# Fitting a nanobody to an acidic, methionine-rich surface

How can one binder suit both charged and greasy side chains? This site on phosphoenolpyruvate--glycerone phosphotransferase from Eubacteriales mixes glutamates with methionines. Glutamates are costly to remove from water unless they find polar partners, while methionines favor nonpolar neighbors.

The target sequence: MVGILLVSHVQSLADGVKELAKMIAPSVPIVAIGGLPDGSPGTDVERIFSGLNEVDQGDGVMIFMDLGSAVMSTEMALEFDPNEKHIMQNAPMVEGTIVAASAIQAGSTLEEACSLVESQRNVDKF

The starting nanobody: EVQLVESGGGLVKPGGSLRLSCAASGRSISDFGMAWFRQAPGKEREFVSAISLYGNIFYADSVKGRFTISRDNAKNSLYLQMNSLRAEDTAVYYCAANSRYRALRNPISADYWGQGTLVTVSS

Folding the sequences together gives this model.
Amino acid sequence: MVGILLVSHVQSLADGVKELAKMIAPSVPIVAIGGLPDGSPGTDVERIFSGLNEVDQGDGVMIFMDLGSAVMSTEMALEFDPNEKHIMQNAPMVEGTIVAASAIQAGSTLEEACSLVESQRNVDKF
Amino acid sequence: EVQLVESGGGLVKPGGSLRLSCAASGRSISDFGMAWFRQAPGKEREFVSAISLYGNIFYADSVKGRFTISRDNAKNSLYLQMNSLRAEDTAVYYCAANSRYRALRNPISADYWGQGTLVTVSS
């Protein structure tokens, strides 16, 4: 099953997005990483790397991030043990996670879920 | 589509320097993670250096401190400054572009490749 990694500067933000996604996709593996090891806001490359390995079941991982510095930290984490099936998503964190989780719950492959997230990254709420 | 053309290869003595260029056309290099790989005769293509979409820079341990990657978005070009060259740096050097948000060290992640430029380090 494809996993989802959430990377935020704030742990409670990542946890909240995970909670929302689990309401509609209870079977999807999701790991939420936020903040520094001491609990203050920020990103920590080693925690991101550990979360990446925790959520990966062998079918790939889709990664969603809150802000540009989370993207930078995630880029660094990806290079610790490169895997072509670990893919950062260029999409709004909340909306992108929900699209991905719904698709994976329905049995989508990594490539199918990534394509769907890309196609819907700019969809309006109303 | 992006097309990549490497240049600047040649024959150089050990301890010398070369500057490789990779000219891109068709699309802006700012849309990609960019990387240099190299392949010596009889060996697999190996990672040399990369610069990510967000500006992170990576080097293979074997070139760290000697090589410097850079890009110039106005000239739509990627560069590799190679200093303190050694015989083991002899290889065909390839420029690569990665349009997916994946690890840059893995050549499978690259979507576009140049034709390569030969660097020979010899006495």
């Amino acid at each position: 099953m494809v996993g989802i990694l959430l990377v935020s500067h704030v742990q409670s933000l990542a946890d909240g997005v995970k909670e929302l996604a689990k309401m509609i996709a209870p079977s999807v593996p999701i790991v939420a990483i936020g903040g520094l090891p001491d609990g203050s806001p920020g990103t920590d490359v080693e925690r991101i790397f550990s979360g990446l390995n925790e959520v990966d079941q062998g079918d790939g991982v889709m990664i969603f991030m809150d802000l540009g510095s989370a993207v930078m930290s995630t880029e660094m984490a990806l290079e610790f043990d490169p895997n072509e099936k670990h893919i950062m998503q260029n999409a709004p964190m909340v909306e992108g996670t929900i699209v991905a989780a719904s698709a994976i719950q329905a049995g989508s492959t990594l490539e199918e879920a990534c394509s769907l997230v890309e196609s819907q990254r700019n969809v309006d709420k109303f | 589509e992006v097309q990549l053309v490497e240049s600047g290869g040649g024959l150089v003595k050990p301890g010398g320097s070369l500057r490789l260029s990779c000219a891109a056309s068709g699309r802006s290099i700012s849309d990609f993670g960019m990387a240099w790989f190299r392949q010596a005769p009889g060996k697999e293509r190996e990672f040399v250096s990369a610069i990510s979409l967000y500006g992170n820079i990576f080097y293979a341990d074997s070139v760290k401190g000697r090589f410097t990657i850079s890009r110039d978005n106005a000239k739509n070009s990627l560069y590799l400054q190679m200093n303190s060259l050694r015989a083991e740096d002899t290889a065909v050097y390839y420029c690569a572009a990665n349009s997916r948000y994946r690890a840059l060290r893995n050549p499978i992640s690259a979507d576009y490749w140049g034709q390569g430029t030969l660097v020979t380090v010899s006495s």

All structures here are modeled, so every effect on binding is a prediction rather than a measurement. Residues are numbered sequentially along each chain, not by an antibody scheme.

At the start, the nanobody's CDR2 loop lies against the target's helical stretch from V71 to E79. Its CDR3 loop reaches from there across the target's P82–E84 loop to the strand holding M88. Each step makes one substitution in the nanobody and is compared with the best design so far.

## 1. What does F58→I do in CDR2?

F58→I is predicted to destabilize the complex greatly. The binder's F58 rests against the target's M76 and E79, and with isoleucine no reliable binding arrangement emerges. A branched side chain probably cannot replace the broad face of the ring.

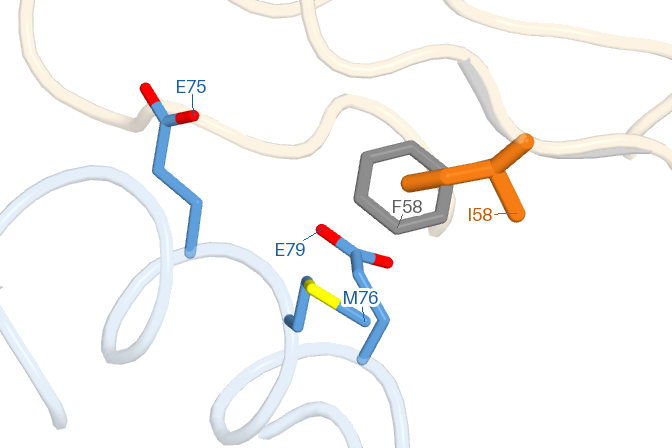
F58→I overlaid on the earlier pose, with the old side chain gray, the new one orange and target E75, M76 and E79 blue. Dashes in these pictures mark polar contacts in a single prediction; the text follows the consensus of the predictions, so the two can differ.

## 2. How does F58→V compare?

F58→V ranks far lower than the starting design, and the nanobody cannot be placed with confidence. Valine is nonpolar but smaller still, and likely falls short of spanning the target's M76 and E79.

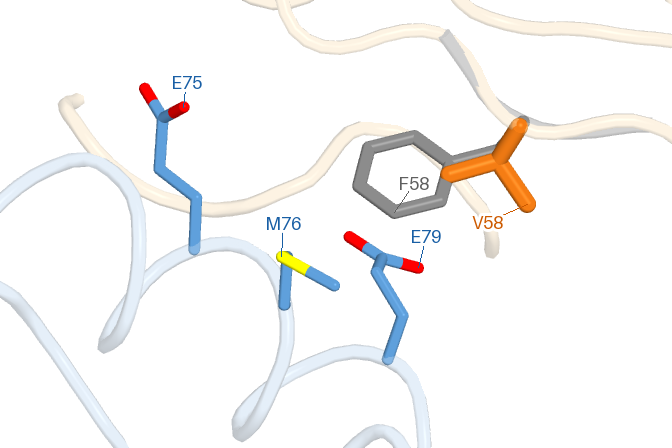
F58→V overlaid on the earlier pose, beside target E75, M76 and E79.

## 3. What follows from Y54→H in CDR2?

Y54→H is predicted to be neutral, so tyrosine stays. The binder's Y54 lies against target V71, M72 and E75, and its backbone hydrogen-bonds to E75. Histidine loses the M72 contact and bonds to E75 through its side chain instead, apparently an even trade.

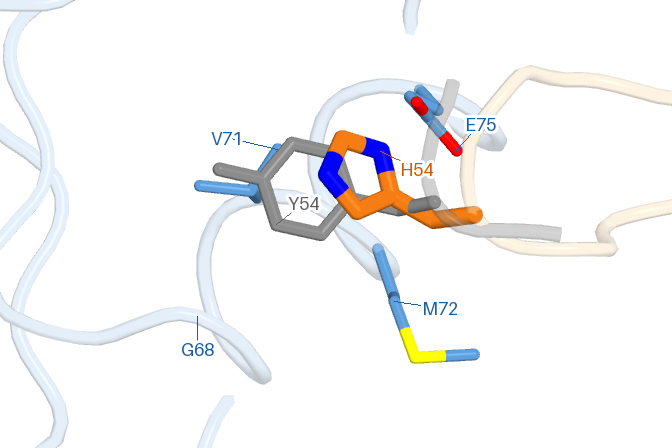
Y54→H near target V71, M72 and E75.

## 4. How does Y54→S fare?

Y54→S ranks higher and is carried forward. Serine gives up tyrosine's packing against target V71 and E75 but still touches M72, and both its backbone and its hydroxyl hydrogen-bond to E75. The binder's S52 also settles against E75. A small hydroxyl side chain may let the loop surround this carboxylate more closely.

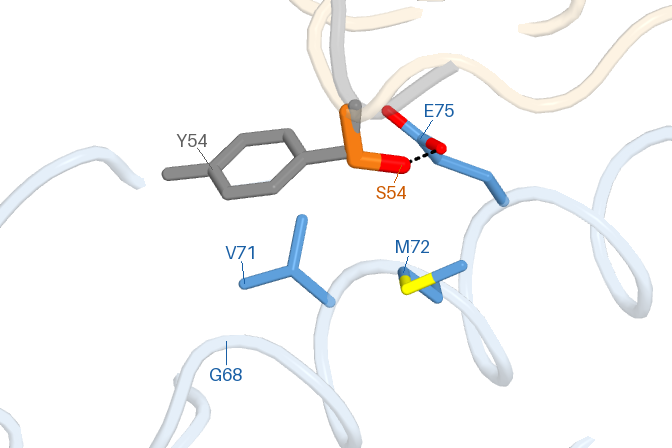
Y54→S near target V71, M72 and E75.

## 5. What happens with S109→P in CDR3?

S109→P is predicted to be strongly deleterious. The binder's S109 only grazes target E84, so its contacts do not explain why the variant lacks a reliable pose. Proline restricts the backbone and may distort CDR3.

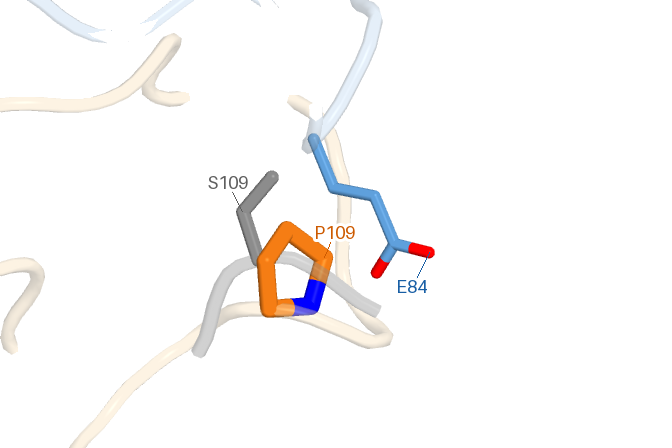
S109→P beside target E84.

## 6. What is the effect of F58→D?

A large destabilization is predicted for F58→D, which yields no trustworthy model of the complex. Aspartate removes the ring that covers target M76 and would bring a negative charge near E79, probably adding repulsion to lost packing.

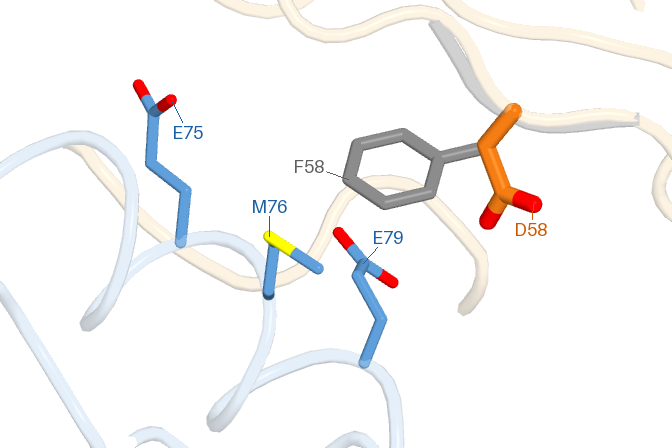
F58→D with target E75, M76 and E79.

## 7. Where does L104→Y in CDR3 rank?

L104→Y ranks lower. The backbone hydrogen bond to target E79 survives, and tyrosine adds packing against that residue. Elsewhere, however, the binder's S52 and I108 lose their packing against target E75 and E84, respectively. The larger ring may gain its contact by nudging both loops out of place.

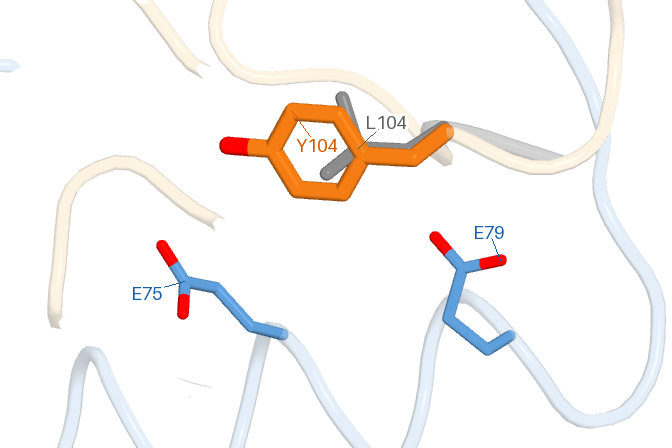
L104→Y near target E75 and E79.

## 8. What does F58→N change?

F58→N is predicted to be highly deleterious, leaving the nanobody's placement uncertain. Asparagine is uncharged, so repulsion cannot be the whole story at this position. All the replacements tried remove the aromatic ring from target M76 and E79, the likeliest shared cause.

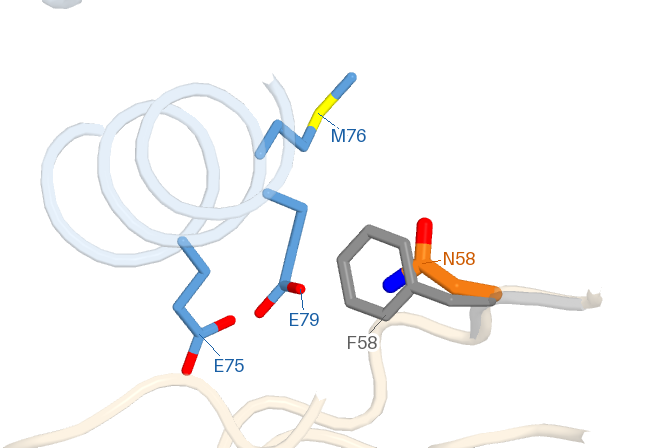
F58→N overlaid on the earlier pose, beside target E75, M76 and E79.

## 9. How does the complex respond to N106→L in CDR3?

N106→L is predicted to stabilize the complex and joins S54 in the best design so far. Asparagine merely brushes target P82 and E84, whereas leucine nestles against P82, N83 and E84. Its nonpolar side chain plausibly suits the proline ring and neighboring carbon atoms. The gain comes even though the binder's R100 and R102 lose their salt bridges to target E111 in this model.

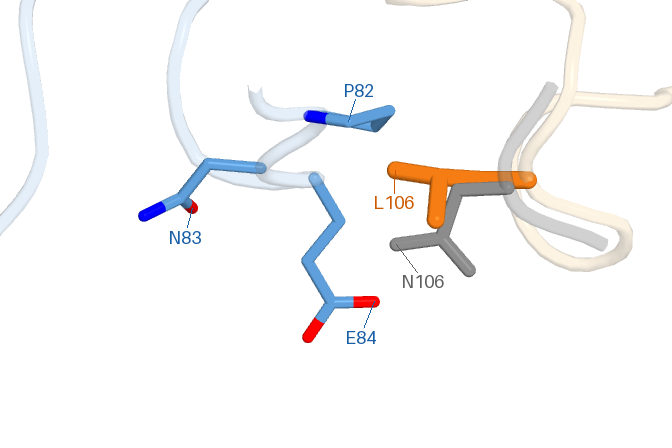
N106→L beside target P82, N83 and E84.

## 10. What comes of L106→Q?

L106→Q ranks far lower. Leucine's packing across target P82–E84 shrinks to a faint contact with E84. The binder's F58 also loses target M76, and its R102 loses target I87, suggesting that this position helps seat the wider interface.

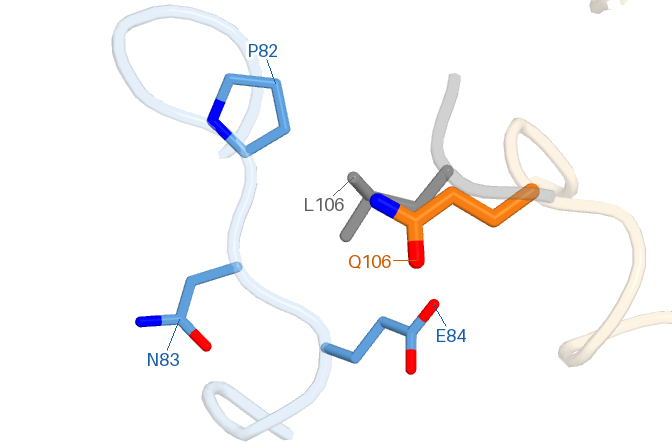
L106→Q beside target P82, N83 and E84.

## 11. What does R102→E do in CDR3?

R102→E is predicted to destabilize the complex severely. Arginine hydrogen-bonds to the backbone of target E84 and lies along E84 and I87, while the glutamate variant has no dependable pose. A shorter, negative side chain cannot donate that bond and is probably repelled by the acidic surface.

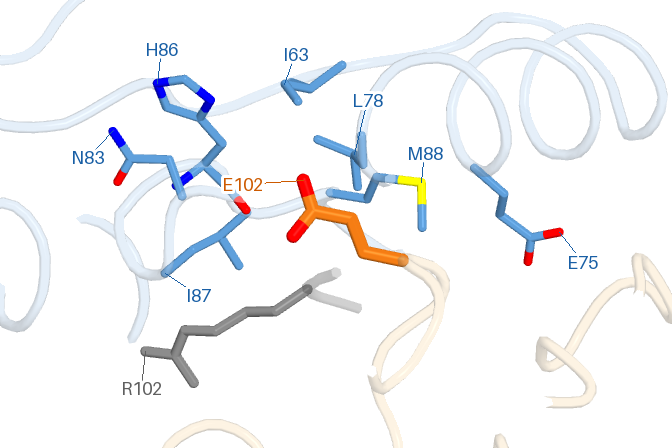
R102→E overlaid on the earlier pose, with target residues including N83, H86, I87 and M88.

## 12. How does L106→H fare?

The prediction for L106→H is strongly deleterious. Where leucine covers target P82, N83 and E84, histidine only skims P82. Together with asparagine and glutamine, it suggests that polar side chains sit poorly on this patch.

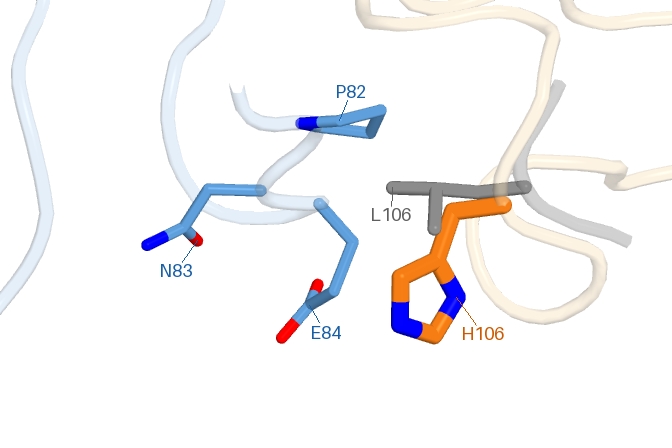
L106→H beside target P82, N83 and E84.

## 13. Where does R105→Y in CDR3 rank?

R105→Y ranks much lower. Arginine holds target E79 through a salt bridge and a backbone hydrogen bond, and also leans on P82. With tyrosine the model settles on no convincing arrangement, plausibly because the charge pairing is gone.

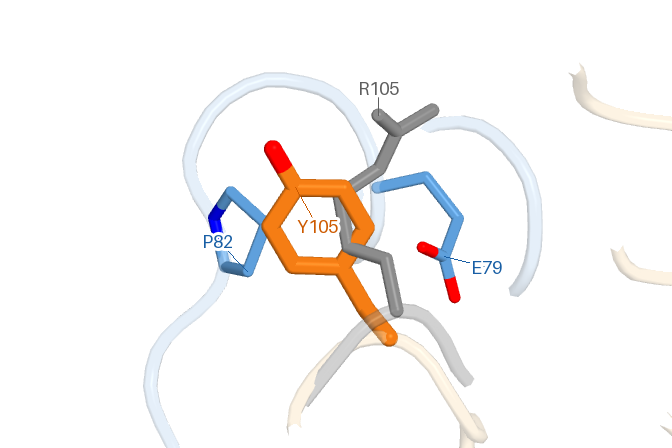
R105→Y overlaid on the earlier pose, beside target E79 and P82.

## 14. What follows from N56→F in CDR2?

N56→F is predicted to be deleterious. Asparagine hydrogen-bonds to target E75 and the backbone of M72 while touching M76. Phenylalanine keeps only the M76 contact, which the binder's F58 now loses. A new backbone hydrogen bond from the binder's L53 to target E75 apparently does not compensate.

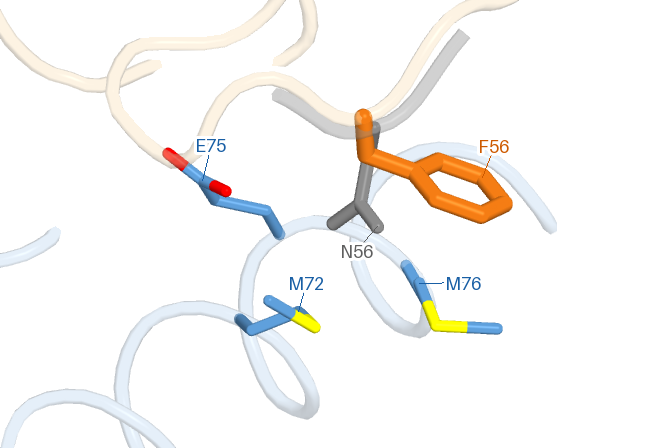
N56→F near target M72, E75 and M76.

## 15. What happens with L53→W in CDR2?

L53→W is predicted to be beneficial and is kept. Leucine makes only marginal contact with target E75, whereas tryptophan reaches M88 on the target's strand. Its broad ring likely offers a good surface for methionine's flexible, sulfur-containing side chain.

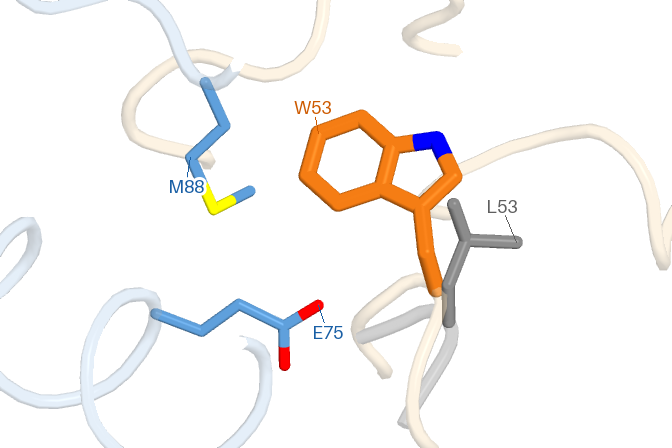
L53→W with target E75 and M88.

## 16. What is the effect of Y101→Q in CDR3?

Y101→Q ranks lower. Glutamine retains the backbone pairing and packing with target M88, but loses tyrosine's packing and hydrogen bond with N90. The binder's W53 and S54 also lose their packing against target M88 and M72, respectively, so the tyrosine ring may help position CDR2.

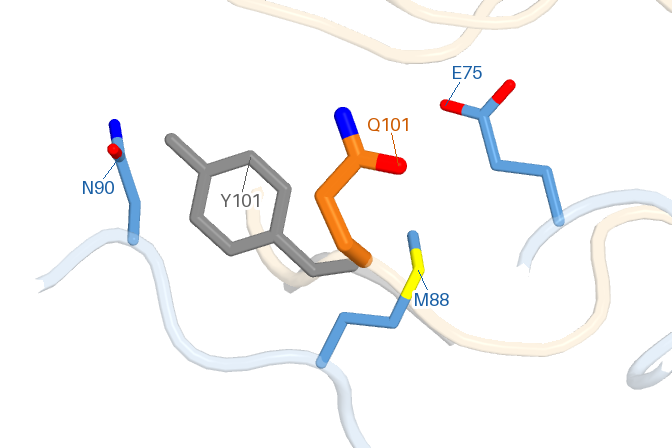
Y101→Q near target E75, M88 and N90.

## The resulting design and what the target favors

The best design overall carries L53→W, Y54→S and N106→L. It ranks far higher than the start, and its interface is predicted with confidence.

Its sequence: EVQLVESGGGLVKPGGSLRLSCAASGRSISDFGMAWFRQAPGKEREFVSAISWSGNIFYADSVKGRFTISRDNAKNSLYLQMNSLRAEDTAVYYCAANSRYRALRLPISADYWGQGTLVTVSS

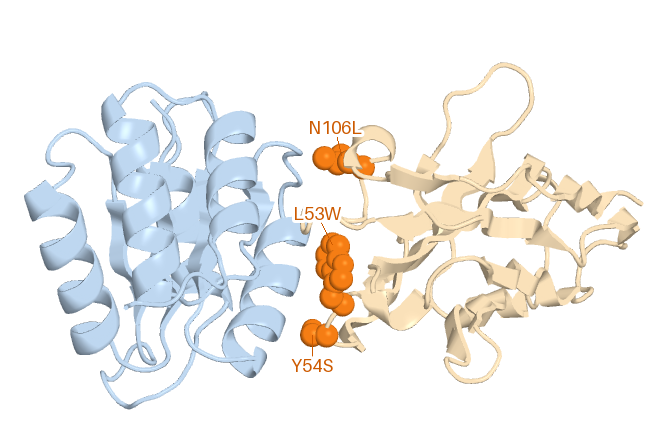
The whole final complex, with the target pale blue, the binder pale orange and side chains that differ from the start as orange spheres.

Along the target's helix, the predictions favor small polar binder residues around E75, namely S52, S54 and N56. They also favor the binder's aromatic F58 over target M76 and E79, and its positive R105 paired with E79.

At the target's loop and strand, they favor the binder's nonpolar L106 against P82–E84, and its aromatic W53 and Y101 against M88, with Y101 also reaching target N90. The binder's R102 supplies a further positive charge, forming salt bridges with target E84 and E111 in the final model.

In the binder, the predictions argue against smaller, nonaromatic side chains at 58, polar ones at 106, a negative charge at 102 and proline at 109. They also disfavor trading the ring at 101 for glutamine, or introducing rings at 56, 104 and 105. Added bulk appears useful where it reaches open nonpolar surface and leaves the polar partners of target E75 and E79 in place.